Nanobody design against the toxin ParE1

The target was the toxin ParE1 from Caulobacter: MKPYRLSRRAKADLDDIWTYSEQRWGVEQAADYARELQATIEMIAEHPGMGQPDENLRAGYRRCASGSHVVFYRVGVRVEIIRVLHQSMNARAHLG

The starting nanobody, numbered sequentially along its chain, was: DVQLVESGGGLVQPGGSLRLSCAASESISSSIIMAWYRQGPGEQRELVAVIFIGGITGYADSVKGRFTISRDNAKNMVYLLMSNLRPEDTAVYYCNRYNRDPWGQGTQVTVSS

Predicted starting complex, target first:
């Protein structure tokens, strides 16, 4: 497994996703969804070029969908996961 | 591959307590979810508890209020504090990165009077 880093904001995003999902669907379905997010992030780390470039948002940013969310990341010496935002969210407003 | 080694199981009387430990061979600081499962004789492995990377926890209904999962990323450890144990809690307990190979050998918990 190639290493990657989760930003503080991405960790908080994941906590928010868990809180919403657990309340709505229960522990097992929320955990299944979280496992899919983890798998997507690991695939990004192994194959960082598979996501779509997102130069209009920020230079060097890429995005990859996972379920109802979008994983935003950049590639340096290692992959950094910047945010995990719901597909309905305005990415510019949340990336600043 | 992350190797997970469970320990802390044993024989305990009903109403007793045990603390299970899970040592990971590599850093778990980027693992979004860690979980404890259990498998009774002739049963399927079932989810007991989960803990998220930010520390939020979830529990199966059968153990809510009695079990507490925690993680110590600095020590690469996951714990399960079990209280008010019942005979139906008898099982092999497994730590895992949520239903992912490889699985450890588990640790046996036996609750018997």
């Amino acid at each position: 497994m190639k290493p990657y880093r989760l930003s503080r904001r991405a960790k908080a995003d994941l906590d928010d996703i868990w809180t919403y999902s657990e309340q709505r669907w229960g522990v097992e379905q929320a955990a299944d969804y979280a496992r899919e997010l983890q798998a997507t992030i690991e695939m990004i780390a192994e194959h960082p070029g598979m996501g779509q470039p997102d130069e209009n948002l920020r230079a060097g940013y890429r995005r990859c969908a996972s379920g109802s969310h979008v994983v935003f990341y950049r590639v340096g010496v290692r992959v950094e996961i910047i945010r995990v935002l719901h597909q309905s969210m305005n990415a510019r407003a949340h990336l600043g | 591959d992350v190797q997970l080694v469970e320990s802390g199981g044993g024989l305990v009387q009903p109403g007793g307590s045990l603390r299970l430990s899970c040592a990971a061979s590599e850093s778990i600081s980027s693992s979004i979810i860690m979980a404890w499962y259990r498998q009774g004789p002739g049963e399927q492995r079932e989810l007991v508890a989960v803990i998220f990377i930010g520390g939020i926890t979830g529990y199966a209904d059968s153990v809510k209020g009695r079990f507490t999962i925690s993680r110590d990323n600095a020590k690469n450890m996951v714990y399960l504090l079990m209280s008010n144990l019942r005979p139906e809690d008898t099982a092999v307990y497994y730590c895992n990165r949520y239903n992912r190979d490889p699985w450890g050998q588990g640790t046996q918990v036996t609750v018997s009077s």

Nothing here was measured: the structures and the effects on binding are all computed predictions.

The first candidate made the replacement R100->Y in the binder's CDR3, and was predicted to bind just as well as the starting design. The arginine had formed a salt bridge with the target's E42. Tyrosine hydrogen-bonded to that glutamate instead and lay against the target's R35, so a neutral polar ring could apparently stand in for the charge. The starting design remained the current lead.

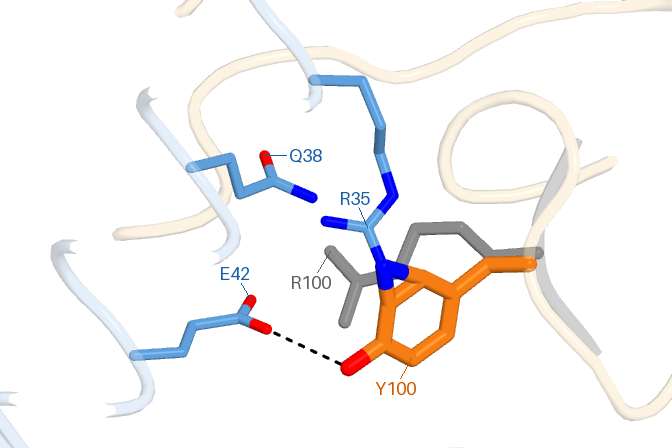
R100->Y near the target's R35, Q38 and E42, with the old side chain gray, the new one orange and target residues blue. In every panel, a dashed line is a polar contact in that particular model; the discussion ignores those that don't recur across predictions.

The replacement R100->K did essentially nothing to predicted binding. Lysine kept the positive charge but only grazed the target's E42, which suggests that the original salt bridge contributed little. The arginine stayed.

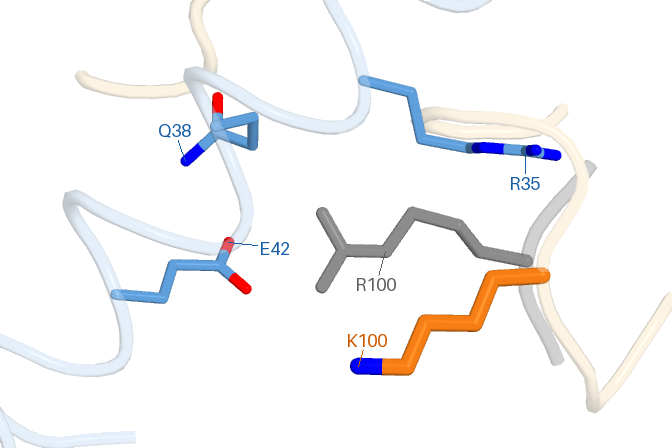
R100->K with the target's R35, Q38 and E42.

Next came S30->N in CDR1 together with N99->E in CDR3, and the computed result was a large gain in binding. The binder's S30 had rested against the target's Y4 and made a backbone hydrogen bond to it. Asparagine kept both, bonded its side chain to the backbone of Y4, and added a backbone hydrogen bond to the target's Q38. The binder's I32 also reached the target's L37. At position 99, old and new residues alike only brushed the target's R35, though glutamate offered it an opposite charge. Neither replacement could be credited alone, and both passed into the current lead.

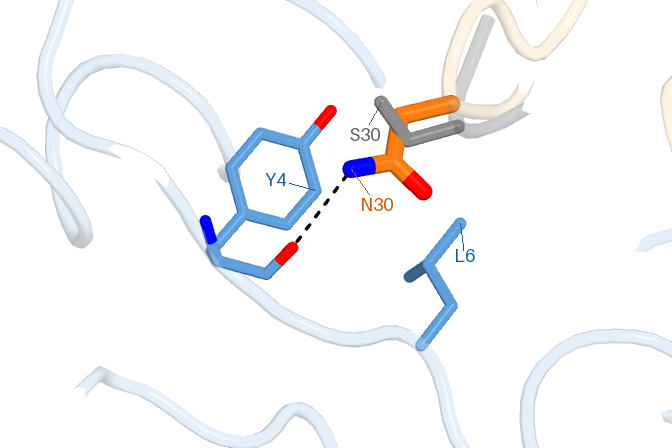
S30->N with the target's Y4 and L6.

A candidate pairing I32->L in CDR1 with G54->A in CDR2 was expected to leave the binder just as able to bind. Leucine reproduced what isoleucine had done, contacting the target's L14, L37 and Q38 and keeping the backbone hydrogen bond to Q38. Alanine settled against the target's D15, which glycine had hardly reached. An equally large hydrophobic side chain seemed acceptable at 32, at least in this pairing, but neither replacement was kept.

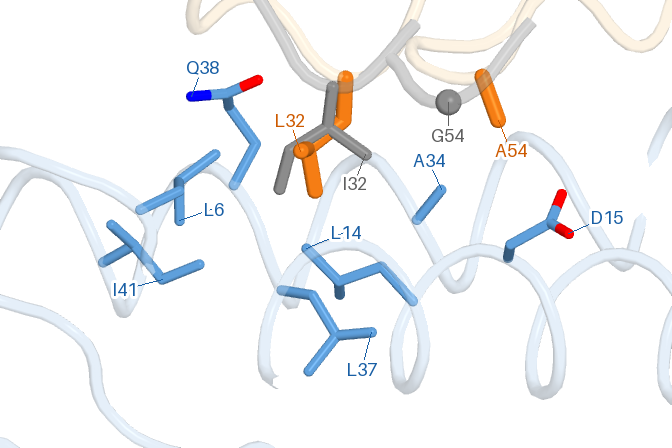
I32->L and G54->A with the target's L6, L14, D15, A34, L37, Q38 and I41.

Making the replacement I32->V reduced predicted binding relative to the current lead. Valine held on to the target's Q38 and picked up W18, but lost L14 and L37. It is one carbon shorter than isoleucine, and probably filled this hydrophobic patch less completely. Isoleucine was retained.

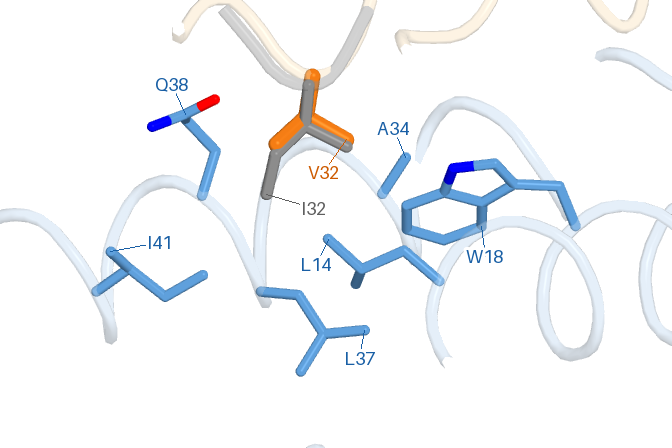
I32->V with the target's L14, W18, A34, L37, Q38 and I41.

With N30->D in CDR1 and Y98->W in CDR3, the modelled outcome was a large loss of binding. Aspartate stayed against the target's Y4, but gave up the side-chain hydrogen bond to its backbone and the backbone bond to Q38. Unlike asparagine, it has no amide to donate a hydrogen bond. The binder's Y98 had lain along the target's A31, D32 and R35, hydrogen-bonding to D32 and the backbone of E28. Tryptophan kept the D32 bond and gained a backbone bond to R35, but lost the E28 bond and the snug fit against D32. Either replacement might have been responsible, and both were dropped.

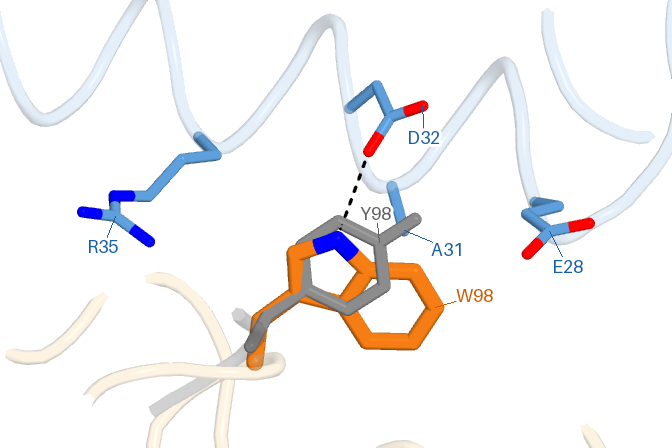
Y98->W with the target's E28, A31, D32 and R35.

The G55->E candidate, altered in CDR2, was predicted to bind about as well as the current lead. Glycine had only skimmed the target's D15, and glutamate found no lasting partner on the target. The added side chain presumably faced solvent, and it was not adopted.

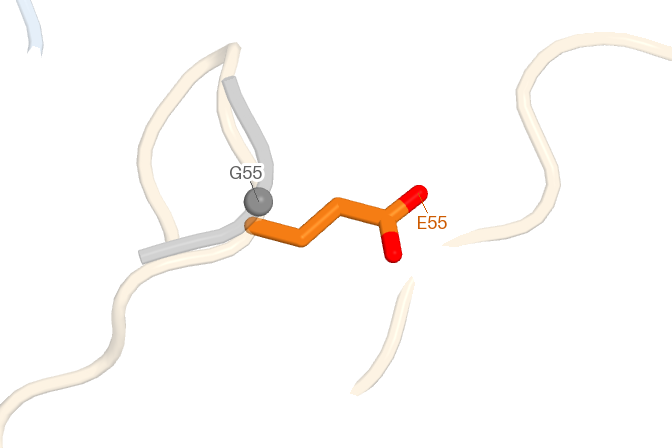
G55->E, with no target residue near enough to be drawn.

The effect of E99->D in CDR3 was to weaken predicted binding. Both acids made only glancing contact with the target's R35, so the local contacts did not explain the loss. Elsewhere, the binder's I32 parted from the target's L37 and its I33 from the target's A34, perhaps reflecting a small shift in how the binder sat. Glutamate stayed.

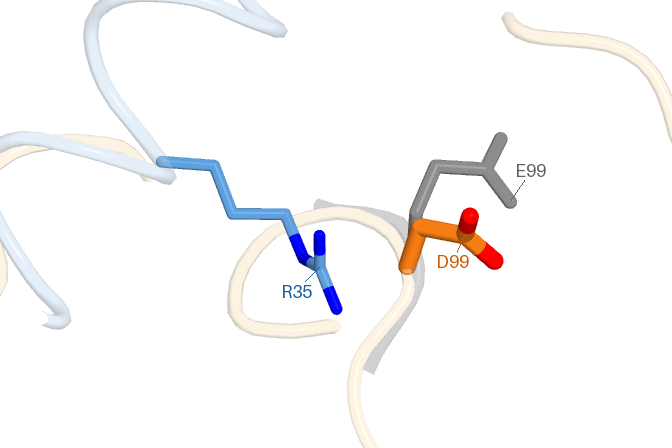
E99->D with the target's R35.

For F52->M in CDR2, the prediction was a large gain in binding over the current lead. Phenylalanine had sat against the target's W18 and A34, and methionine kept both while extending to L14. The binder's G55 also gained a backbone hydrogen bond to the target's D15, although its I32 lost touch with L37. A flexible hydrophobic chain likely followed this helical surface better than a rigid ring could. This candidate became the current lead.

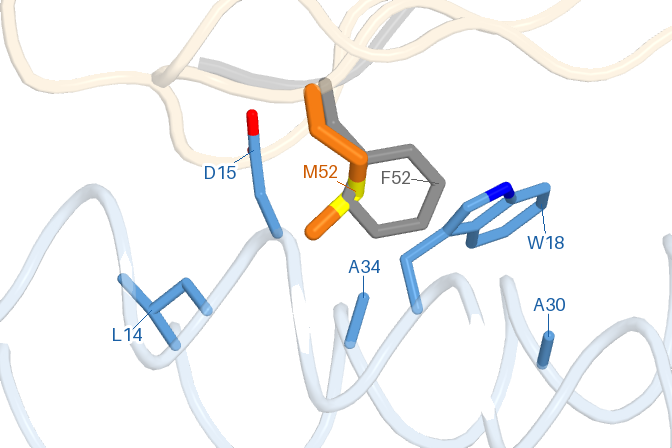
F52->M with the target's L14, D15, W18, A30 and A34.

The replacement I32->T was expected to leave the binder far less able to bind. Isoleucine had been in contact with the target's L14 and Q38, but the threonine variant could not be placed reliably on the target, so there were no new contacts to read. Threonine is as short as valine and carries a hydroxyl, plausibly a poor match for a hydrophobic patch. It was discarded.

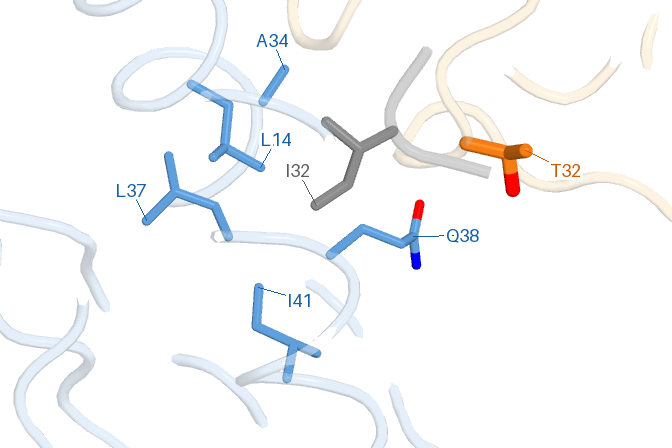
I32->T laid onto the earlier design's pose, with the target's L14, A34, L37, Q38 and I41.

In CDR2, I56->S improved predicted binding. Like isoleucine, serine lay against the target's D15 and W18 and made a backbone hydrogen bond to D15, but its hydroxyl also bonded to that aspartate. Nearby, the binder's T57 gained a backbone hydrogen bond to the target's W18, and its V50 reached the target's V27. A small hydrogen-bond donor seemed to suit the acidic neighbor better than a bulky hydrocarbon, and S56 joined the current lead.

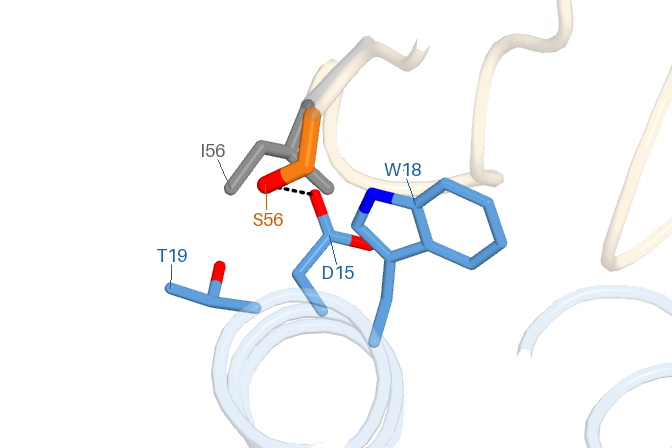
I56->S with the target's D15, W18 and T19.

When S31->E was tried in CDR1, computed binding came out level with the current lead. Serine had scarcely met the target's Q38, while glutamate brought a negative charge close to the target's E42. The binder's S29 gained a hydrogen bond to the target's K2, which may have offset any repulsion. Serine was kept.

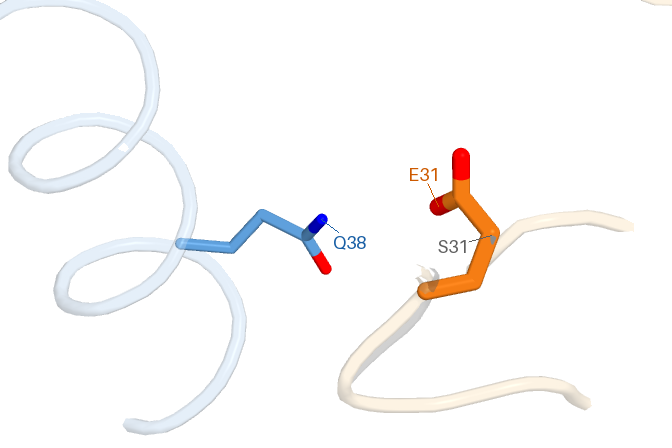
S31->E with the target's Q38.

The I32->K candidate was predicted to bind much less well than the current lead. Lysine still touched the target's L14 and Q38, reached L6 and hydrogen-bonded to Y4, but the backbone bond from position 32 to Q38 disappeared. The binder's N30 also lost its bond to Q38, its I53 left the target's L14, and its Y98 lost the bond to the target's E28. A new salt bridge between the binder's K64 and the target's E22 did not compensate. A charge in this hydrophobic patch probably unsettled the wider interface, and I32 stayed.

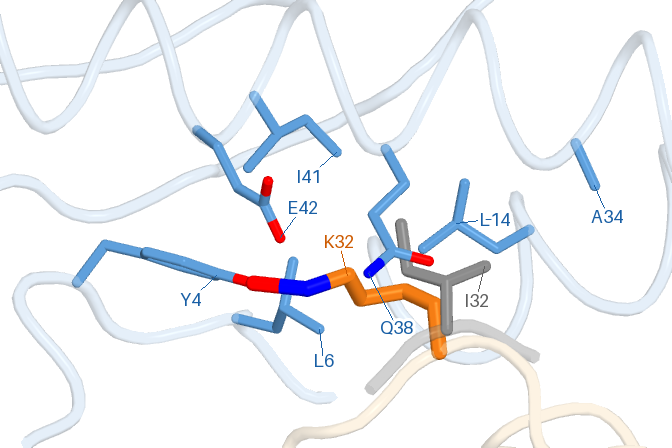
I32->K with the target's Y4, L6, L14, A34, Q38, I41 and E42.

The replacement M52->F, a return to the starting residue, reduced predicted binding. The ring contacted the target's W18 and A34 but again missed L14, and the binder's G55 lost its backbone hydrogen bond to the target's D15. This supported the earlier reading of methionine's fit, now with S56 present, and M52 remained.

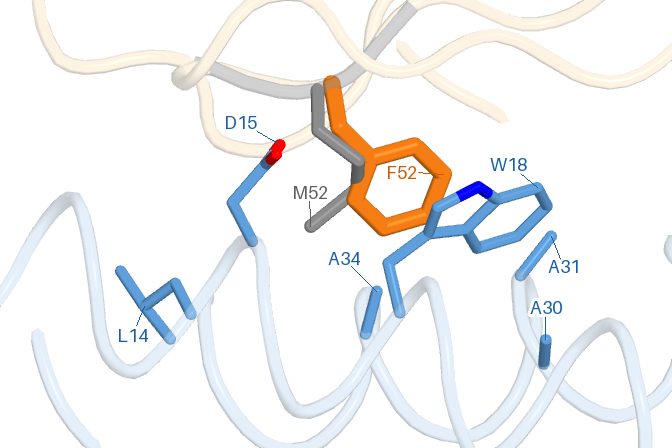
M52->F with the target's L14, D15, W18, A30, A31 and A34.

For I53->L in CDR2, the modelled result was a loss of binding relative to the current lead. Isoleucine had bridged the target's K11 and L14, whereas leucine met only K11. The binder's I33 also drew away from the target's A34, and its S56 sat less closely against the target's D15. The two side chains are the same size, so the position of the branch probably mattered. Isoleucine stayed.

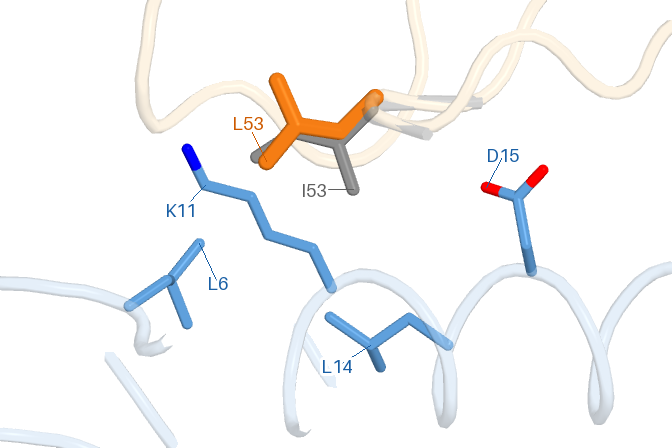
I53->L with the target's L6, K11, L14 and D15.

The replacement G54->R was expected to leave the binder just as able to bind. Arginine preserved glycine's backbone hydrogen bond to the target's D15 and lay against K11 and D15, without forming a salt bridge. The binder's I53 lost contact with the target's L14, so gains and losses may have cancelled. Glycine was retained.

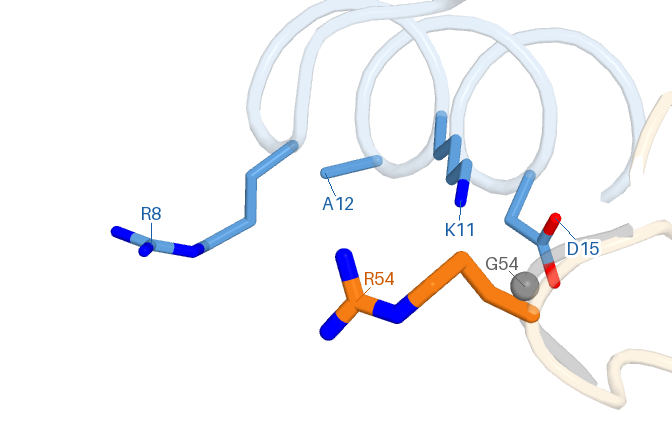
G54->R with the target's R8, K11, A12 and D15.

The best design overall carried S30->N, F52->M, I56->S and N99->E. It had a confidently modelled interface and was predicted to bind far better than the starting nanobody.

Its sequence was: DVQLVESGGGLVQPGGSLRLSCAASESISNSIIMAWYRQGPGEQRELVAVIMIGGSTGYADSVKGRFTISRDNAKNMVYLLMSNLRPEDTAVYYCNRYERDPWGQGTQVTVSS

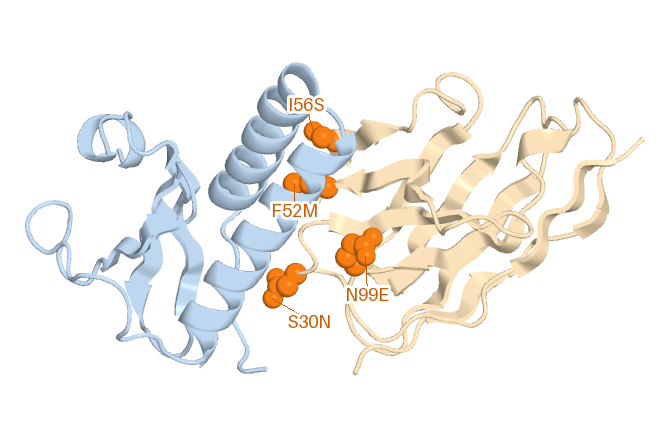
The final complex, with the target pale blue, the binder pale orange and side chains that differ from the start shown as orange spheres.

Against ParE1, the predictions favor a binder that covers the helical surface around the target's L14, W18 and A34 with well-fitted hydrophobic side chains. Binder position 32 calls for isoleucine, or possibly leucine, while shorter, polar or charged residues are best avoided there. Position 52 does better with flexible methionine than with phenylalanine, and position 53 with isoleucine than with leucine.

Around that core, the predictions favor hydrogen bonds. The binder's backbone from 54 to 56 engages the target's D15, and a small donor such as serine at 56 adds to it. Asparagine at binder position 30 ties into the target's Y4 and Q38, and tyrosine at 98 lies along the target's helix from E28 to R35. Both are worth keeping, though neither was tested alone, and combining aspartate at 30 with tryptophan at 98 is to be avoided. Glutamate is preferred over aspartate at 99, beside the target's R35. Binder positions 31, 54, 55 and 100 look more forgiving, since none of the side chains tried there, charged or not, appreciably changed predicted binding.